# A nanobody at a loop and helix site on ABHD11

A phenylalanine marks this site on the sn-1-specific diacylglycerol lipase ABHD11. It sits in a loop beside helices that offer both leucines and acidic side chains. The binder is a nanobody (VHH) of 119 residues. All structures and binding outcomes here come from computation, and none has been measured.

Target sequence: MLYSKIEGEGKPLLILHGFLGMSDNWKTLANQYVSNGFEVHSIDLRNHGRSFHSEVFNYEIMVDDVLKYCQFKNLKNINLMGHSMGGKVAMLFAVLHPNITDKLIVADIGTKFYPQHHQQILAGLNAVDFSKNPSRSDVEGILSDYISDLGTRQFLLKNLYWETPEHLAFRFNLKVLTANIDEVGKALSDGFVYKKPAFFIRGGHSNYILDADFEGIKNHFPAATFDTIPNAGHWLHAENPALFLEQTLRFLNLVLST

Starting nanobody: QVQLQESGGGLVQAGGSLRLSCAASGTLSRYYMMGWYRQAPGKQREWVAGITNSGIKNYADFVKGRFTISRDNAKNTVFLQMNSLKPEDTAVYYCNRKSLVASGGPEPWGKGTQVTVSS

In silico complex, binder last:
Amino acid sequence: MLYSKIEGEGKPLLILHGFLGMSDNWKTLANQYVSNGFEVHSIDLRNHGRSFHSEVFNYEIMVDDVLKYCQFKNLKNINLMGHSMGGKVAMLFAVLHPNITDKLIVADIGTKFYPQHHQQILAGLNAVDFSKNPSRSDVEGILSDYISDLGTRQFLLKNLYWETPEHLAFRFNLKVLTANIDEVGKALSDGFVYKKPAFFIRGGHSNYILDADFEGIKNHFPAATFDTIPNAGHWLHAENPALFLEQTLRFLNLVLST
Amino acid sequence: QVQLQESGGGLVQAGGSLRLSCAASGTLSRYYMMGWYRQAPGKQREWVAGITNSGIKNYADFVKGRFTISRDNAKNTVFLQMNSLKPEDTAVYYCNRKSLVASGGPEPWGKGTQVTVSS
């Protein structure tokens, strides 16, 4: 069973984090969605955060994990939001389970293939030797040799925790995620269509969703609409949380007849 | 490696029905989702229908309401019931695993089974 933090009352809103993320990344925004009348489920995907570790890691099993979560919690009609890898999980969930998905929000990821580009991040993470009892500062120093972007380092360092009183570790399953990194960039297969409302939001400084990608996205999501946060990169929900909240709430509050 | 063999094709009049079968030589339940595909002459192969190992079904828009996919994991067989057939359904039909995401490598295809719908 996936770990989640559940807050508030109202229409369920499930939030799926990106690669090497966790539910804690969404804490501030989740509180804002709660204040706007949603029951927010901030989920940790398998091999991430406080969820279980498994040797099996692919999009099919992650979609199945979310389905089992919904069944266990008796959730029959949800709003679903995902960032990056979690956005691809959300897209695949919506196309496979349209009867339990109401609205879909996808943050800064499209339906296309993304060539592997996590090698430096994974090299940095694998360079950390926790048997030497590094401090948080020591870990950041090691990561800075591989990863120049401060925002990316700060995002990754949120995964540090005291595994014991004496030892830090990463919450994610680094070995399995490294071994299966080629899965993360895979495109949605042809023929899947989700016809209900879908909102794709991108960072204006990000290259994850280009204007040229809109047609391919609409082939899978014909009711897709798009918006841009003009002064944000890939971590758009953290870089401009106010505008992210405003744009996503405008979509979530749309009233539709079926 | 699981080998798949399609059967049940043939010539049928428009409005008629056919039931295709896909026999697997190995354990079918190891595949998360099985699918039927088709290829008309001069066209690209296209997905028709899929079924998960738990029985959740999905269909392409052009066949929804007319075709029904099913699976019998005990017999390692996947079926496609095709009703209300149209001339544009004329194609060679294939079964294979259906991945939710596109793989980077080639997937082996069987010989398929010819479906021909006369007007």

Numbering runs sequentially along each chain and follows no antibody scheme.

The phenylalanine is target F192, in the loop running from K186 to V193. The neighboring helices carry Y59, E60, D64, L92, V95 and L96. In the starting model, the binder's CDR3 lies along the loop and sets L100 among target E60, V63, L96 and F192. CDR1 meets E60, D64, L96 and F192, while CDR2 reaches V95 and H97. Each design is made from the best design so far and compared with it.

## CDR2, CDR3 and the target backbone

The first edit is S54->N in CDR2, where the serine has no lasting contact with the target. It seems to enhance predicted affinity greatly. N54 forms a hydrogen bond to the backbone of target L96, and the pose shifts. Binder R30 gains a salt bridge with target D64, and binder Y31 settles against E60. In exchange, binder I56 leaves H97, and K98 loses its contacts with D190 and F192. The longer amide probably reaches a backbone partner that serine cannot, though the new pose may supply part of the gain. This becomes the best design so far.

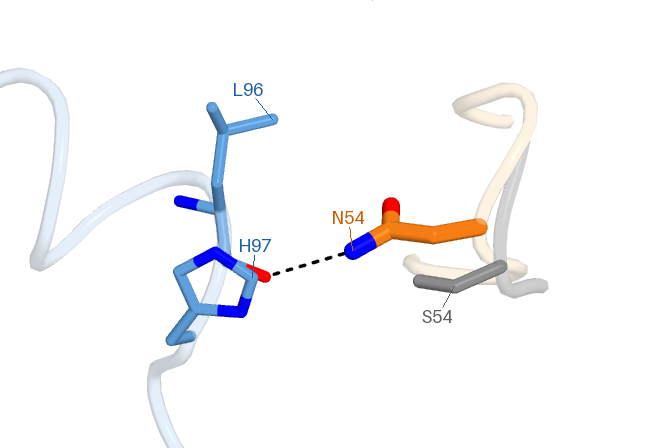
S54->N near target L96 and H97, with the old binder laid onto the new pose, the old side chain in gray, the new one in orange and target residues in blue. Dashes in these pictures mark polar contacts in a single prediction; the description keeps to bonds found in a majority of the models.

S99->P changes a CDR3 residue whose backbone hydrogen-bonds to target S189. Probably, it leaves the modelled binder holding the target about as tightly. P99 keeps that bond, which suggests that the serine hydroxyl is dispensable. Binder S103 gains contact with target F113, while K98's packing and a backbone bond from L100, both involving S189, are lost. The edit is not kept.

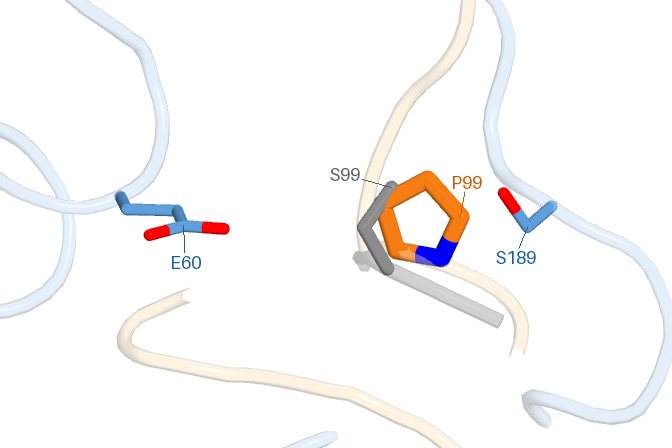
S99->P with target E60 and S189.

The next design is M33->L + T52->A + N58->Y. In CDR1, M33 rests on target G191 and F192. In CDR2, T52 touches F192, and N58 bonds to the G191 backbone while lying against V193. With these edits in place, the binder is predicted to fall far short of the best design so far. L33 keeps the methionine's contacts, but A52 loses hold of the target. Y58 lies against F192 and V193 and bonds to the V95 backbone instead of G191, and binder R30 loses its packing against D64. Less cover for F192 at position 52 and the lost G191 bond are both plausible costs, which this design cannot separate. The edits are dropped.

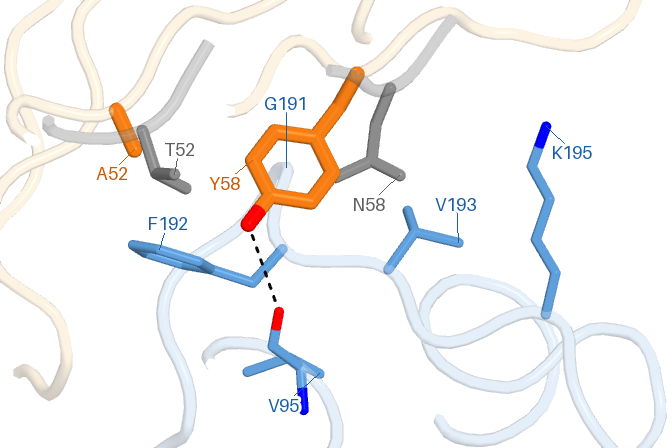
N58->Y and T52->A with target V95, G191, F192, V193 and K195.

N54->F + S99->V replaces the asparagine bonded to the target L96 backbone and the serine whose backbone meets S189. The pair seems to diminish predicted affinity. F54 leans on L96 but cannot hydrogen-bond through its side chain. V99 keeps the S189 bond, and binder S103 gains contact with F113. The missing polar link at 54 is the likelier cause, although a cost from valine is not excluded. Neither edit is kept.

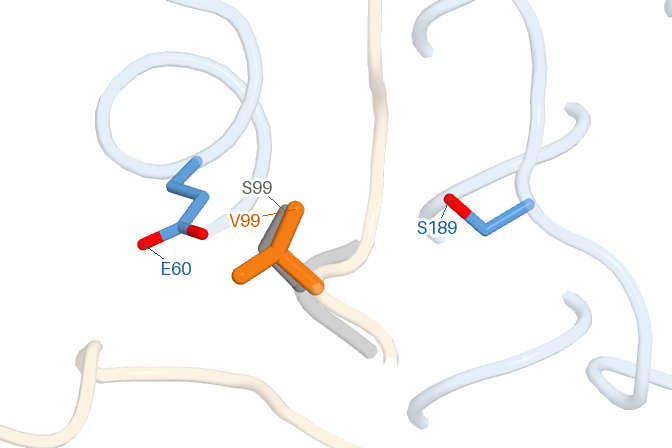
S99->V with target E60 and S189.

V101->L + A102->Q moves further along CDR3. V101 nestles among target Y59, L92, K186 and A187, and A102 pairs backbone to backbone with A187. Probably, the pair leaves the modelled binder gripping the target about as well. L101 keeps the valine's partners except A187. Q102 preserves the backbone pairing, lies along A187 and S189, and adds hydrogen bonds to S189 and the L188 backbone. Elsewhere, binder N58 lets go of G191 and V193, and R30 loses its packing against D64. Gains and losses may cancel, and the edits are set aside.

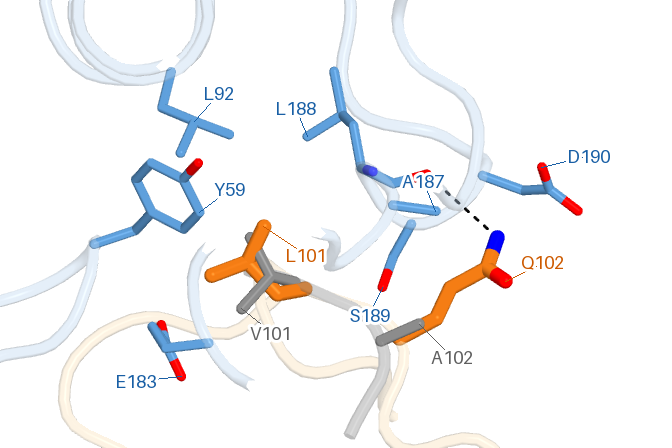
V101->L and A102->Q with target Y59, L92, E183, A187, L188, S189 and D190.

## The acidic helix and the adjoining loop

Y31->F removes the hydroxyl from a CDR1 tyrosine that lies against target E60 and L96 and hydrogen-bonds to D64. With it in place, the binder underperforms the best design so far in the prediction. F31 has no stable contact, and the pose shifts so that binder Y32 takes over the patch of E60, D64 and L96. Binder R30 loses its D64 salt bridge, and M33 leaves G191. The hydroxyl likely helps position CDR1 against the acidic helix. The tyrosine stays.

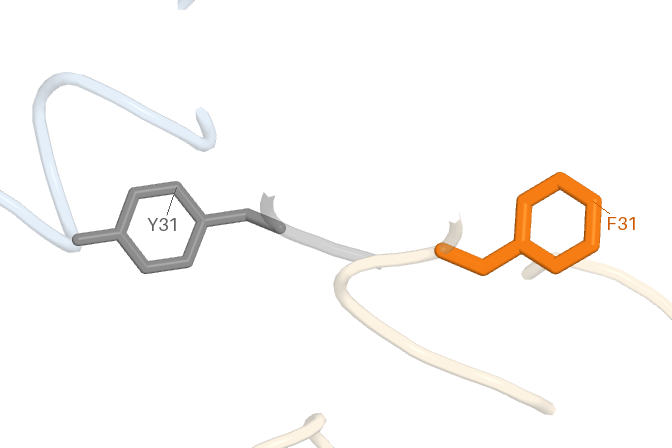
Y31->F, with the old binder laid onto the new pose and no target residue near enough to be drawn.

Y31->F + L100->I repeats that edit and also changes the CDR3 leucine, which contacts target E60, L92, L96 and F192 and bonds through its backbone to S189. The combination seems to diminish predicted affinity sharply. This time F31 remains against E60 and L96, though without the D64 bond, and I100 keeps all the leucine's partners. The loss exceeds that of Y31->F alone, so isoleucine appears to add a cost that the contacts do not explain. Its branch next to the backbone may fit poorly here. Both edits are dropped.

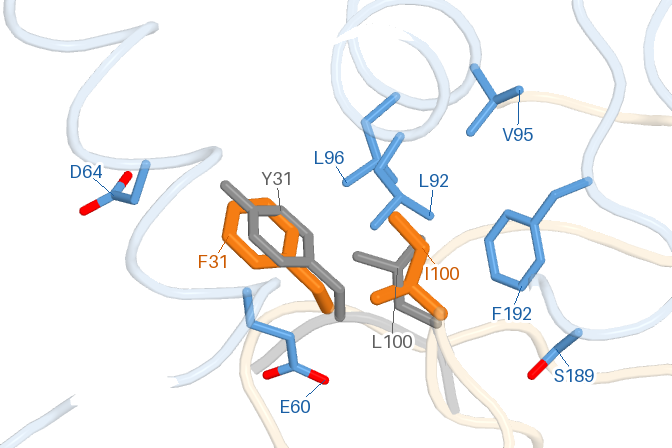
L100->I and Y31->F with target E60, D64, L92, V95, L96, S189 and F192.

S99->A trims the serine whose backbone bonds to target S189. Probably, it leaves predicted binding about as tight as before. A99 makes the same bond, and no other contact changes. As with proline, the position seems to work through its main chain. The edit is not carried forward.

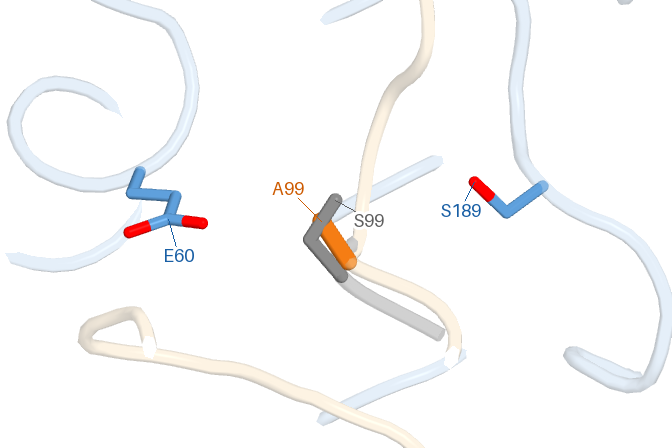
S99->A with target E60 and S189.

Y31->M + Y32->V + S103->N alters the tyrosine bonded to target D64 and two peripheral residues: Y32 only grazes target F192, and S103 brushes K186. With these in place, the binder is predicted to trail the best design so far. M31 still touches E60 and L96 but makes no bond to D64. V32 has no lasting contact, N103 remains marginal, and binder R30 loses its packing against D64. The result fits a role for the Y31 hydroxyl, though the other edits may contribute. None is kept.

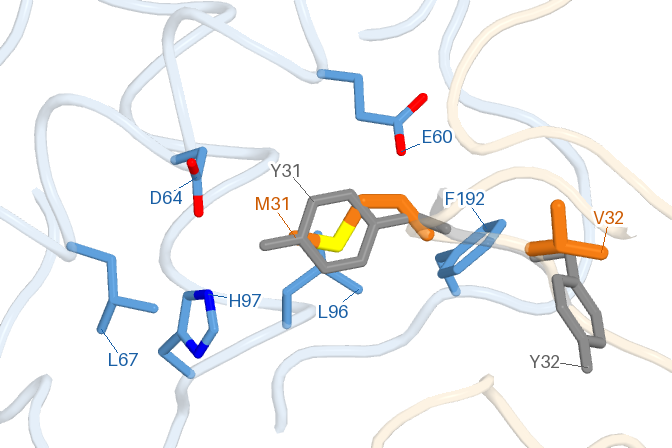
Y31->M and Y32->V with target E60, D64, L67, L96, H97 and F192.

Y32->H + S99->N + V101->G changes the tyrosine at the fringe of target F192, the serine bonded to S189, and the valine among Y59, L92, K186 and A187. The set seems to cut predicted affinity severely. The model cannot place the binder reliably, so new contacts cannot be read. Glycine removes the valine's nonpolar bulk and makes the loop more flexible, a plausible cause that is not isolated here. The design is discarded.

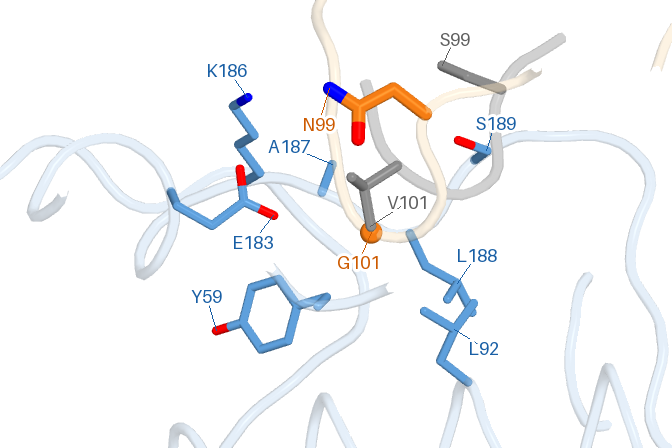
V101->G and S99->N with target Y59, L92, E183, K186, A187, L188 and S189.

Y31->K + L100->I + V101->N replaces three well-engaged residues: Y31 at target E60, D64 and L96, L100 between the helices and F192, and V101 beside Y59 and L92. Probably, this leaves the modelled binder holding the target far less tightly. Again, no trustworthy pose emerges. Lysine lacks the tyrosine's ring, isoleucine is already suspect at 100, and asparagine brings a polar amide to a largely nonpolar contact. Any of these could contribute, and all are dropped.

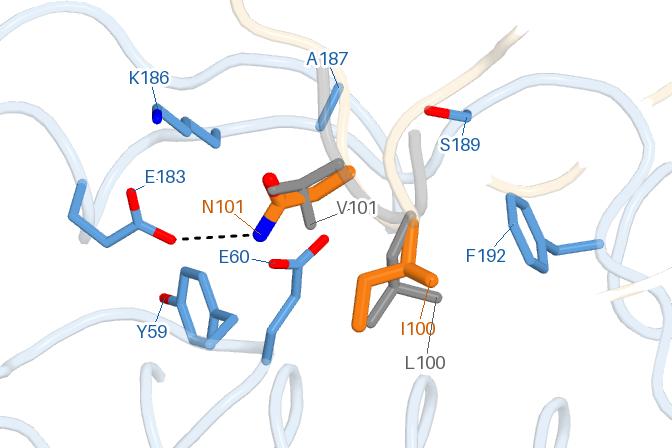
L100->I and V101->N with target Y59, E60, E183, K186, A187, S189 and F192.

## Around target D190 and F192

M33->I + S99->P changes the methionine on target G191 and F192 and revisits the serine bonded to S189. With both in place, the binder is predicted to outperform the best design so far. I33 and P99 keep their predecessors' contacts. Binder K98 gains a salt bridge with target D190 and S103 reaches F113, while L100 loses a backbone bond to S189. Proline alone made little difference, so the gain probably depends on isoleucine, alone or together with proline. A stiffer nonpolar side chain may sit better against the loop. Both edits are carried forward.

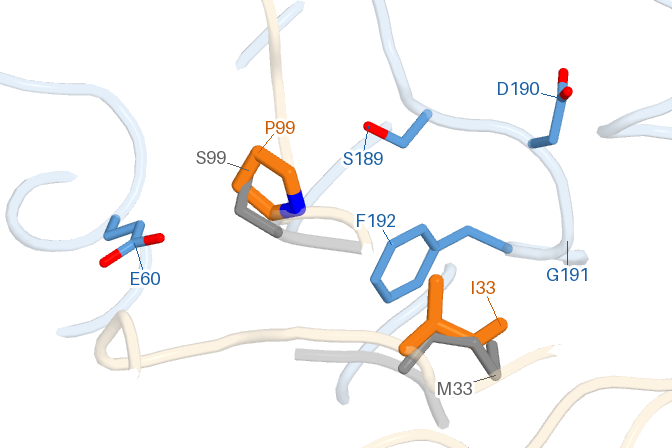
M33->I and S99->P with target E60, S189, D190, G191 and F192.

In K57->I + L100->Y + A102->K, the CDR2 lysine has no regular target partner. L100 contacts target E60, L92, L96 and F192, and A102 pairs with the A187 backbone. The combination seems to enhance predicted affinity. I57 stays out of contact. Y100 lies against E60, L96 and F192, with its backbone bonding to E60 and S189. K102 keeps the A187 pairing, stretches along A187 and S189, and forms a salt bridge with D190.

Elsewhere, binder Y37 gains contact with target D190 and T52 with L96, while R30 loses contacts with E60 and D64, and Y31 leaves L96. A positive charge beside D190 and a larger ring beside F192 both make chemical sense, but neither can take sole credit. This is now the best design so far.

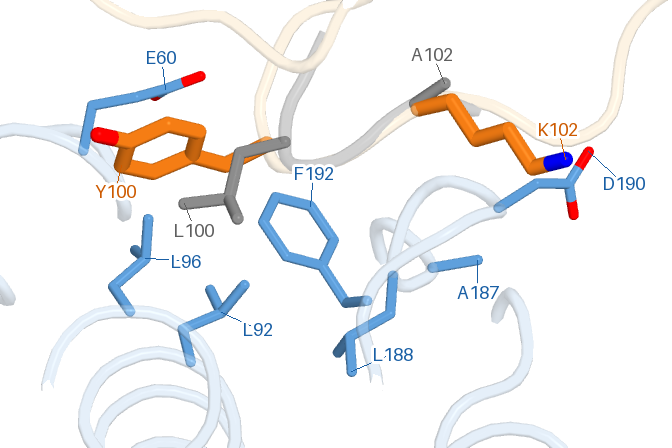
L100->Y and A102->K with target E60, L92, L96, A187, L188, D190 and F192.

Y100->H puts a smaller ring in place of the tyrosine among target E60, L96 and F192. Probably, it leaves the modelled binder holding the target less tightly. H100 keeps those neighbors, adds Y59 and L92, and hydrogen-bonds to the E60 backbone. Binder R30 gains contact with E60 and Y31 with V63, but T52 and I56 both lose L96. The polar imidazole may suit these nonpolar neighbors less well, and CDR2's loosened hold may add to the cost. The edit is dropped.

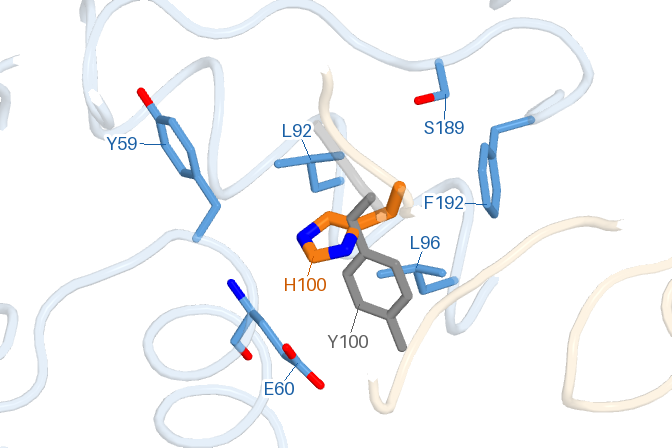
Y100->H with target Y59, E60, L92, L96, S189 and F192.

G104->R adds a long side chain where CDR3 only skims target F113. With it in place, the binder roughly matches the best design so far in the prediction. R104 lies against F113, while binder K102 loses its packing against A187. This peripheral contact appears to offer little net benefit, and the glycine stays.

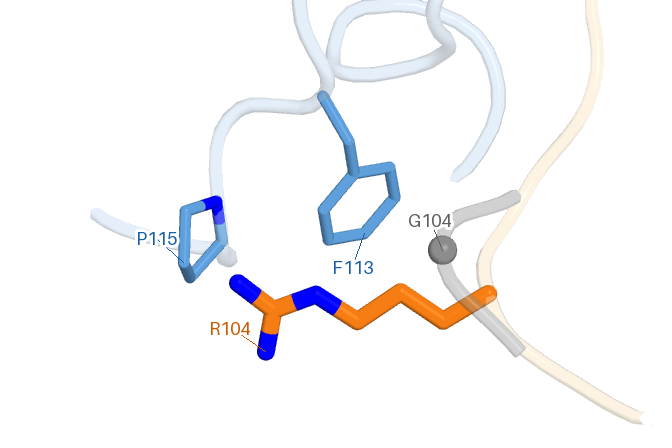
G104->R with target F113 and P115.

Y100->F removes only the hydroxyl from the tyrosine that meets target E60, L96 and F192 and bonds through its backbone to E60 and S189. The edit seems to diminish predicted affinity greatly. F100 touches a wider nonpolar set, adding V63, L92, V95 and L188, and binder Y31 regains L96. However, the backbone bond to E60 disappears, binder K102 and Y37 lose D190, and T52 loses L96.

The tyrosine hydroxyl has no evident bonding partner, and leucine served earlier without one, so a simple missing bond is an unlikely explanation. The phenyl ring may instead settle differently among the nonpolar residues and pull the surrounding contacts out of line. The edit is not kept.

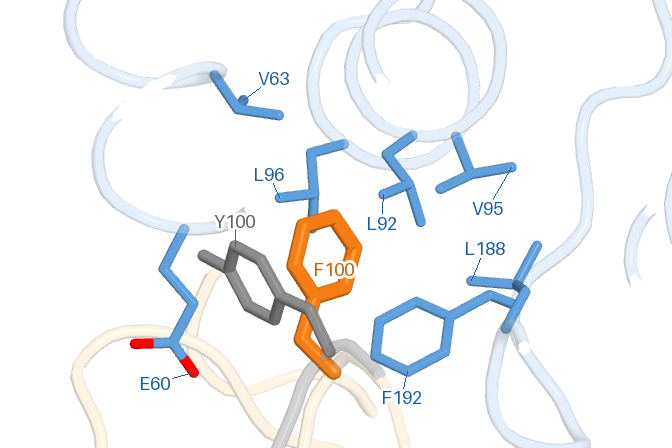
Y100->F with target E60, V63, L92, V95, L96, L188 and F192.

## What this target wants from a binder

The best design overall carries M33->I + S54->N + K57->I + S99->P + L100->Y + A102->K. It is predicted to bind far better than the starting nanobody, and its interface is modelled with confidence.

Final nanobody: QVQLQESGGGLVQAGGSLRLSCAASGTLSRYYIMGWYRQAPGKQREWVAGITNNGIINYADFVKGRFTISRDNAKNTVFLQMNSLKPEDTAVYYCNRKPYVKSGGPEPWGKGTQVTVSS

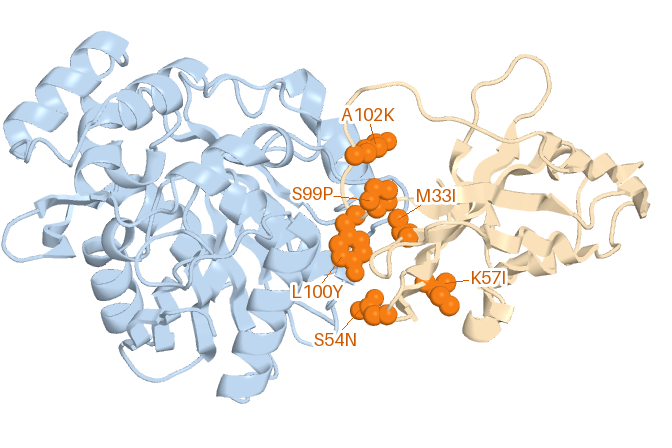
The whole final complex, with the target in pale blue, the binder in pale orange and the side chains that differ from the start as orange spheres.

The predictions favor a CDR3 that follows the target loop through backbone hydrogen bonds to A187 and S189. Binder position 100 is sensitive to shape: tyrosine does better than histidine and much better than phenylalanine, and isoleucine looks a poor substitute for leucine. Position 101 appears to suit a medium nonpolar side chain against target Y59 and L92, and the designs with glycine or asparagine there, alongside other edits, lose a reliable pose. Position 99 accepts serine, alanine or proline. Lysines at 98 and 102 complement target D190.

In CDR2, the predictions favor asparagine at 54, whose bond to the target L96 backbone accompanies the clearest single-edit gain. They also support keeping T52 against L96 and F192 and N58 at G191 and V193, although those two were only changed together. In CDR1, isoleucine at 33 suits target G191 and F192. Tyrosine is preferred at 31 beside the acidic helix, though that preference was tested before the later edits.

The models argue against trading these polar groups for purely nonpolar ones, as at 31, 54 and 100, and show little reward for reaching toward target F113. They favor side chains that cover L96 and F192 while leaving the neighboring hydrogen bonds and salt bridges in place.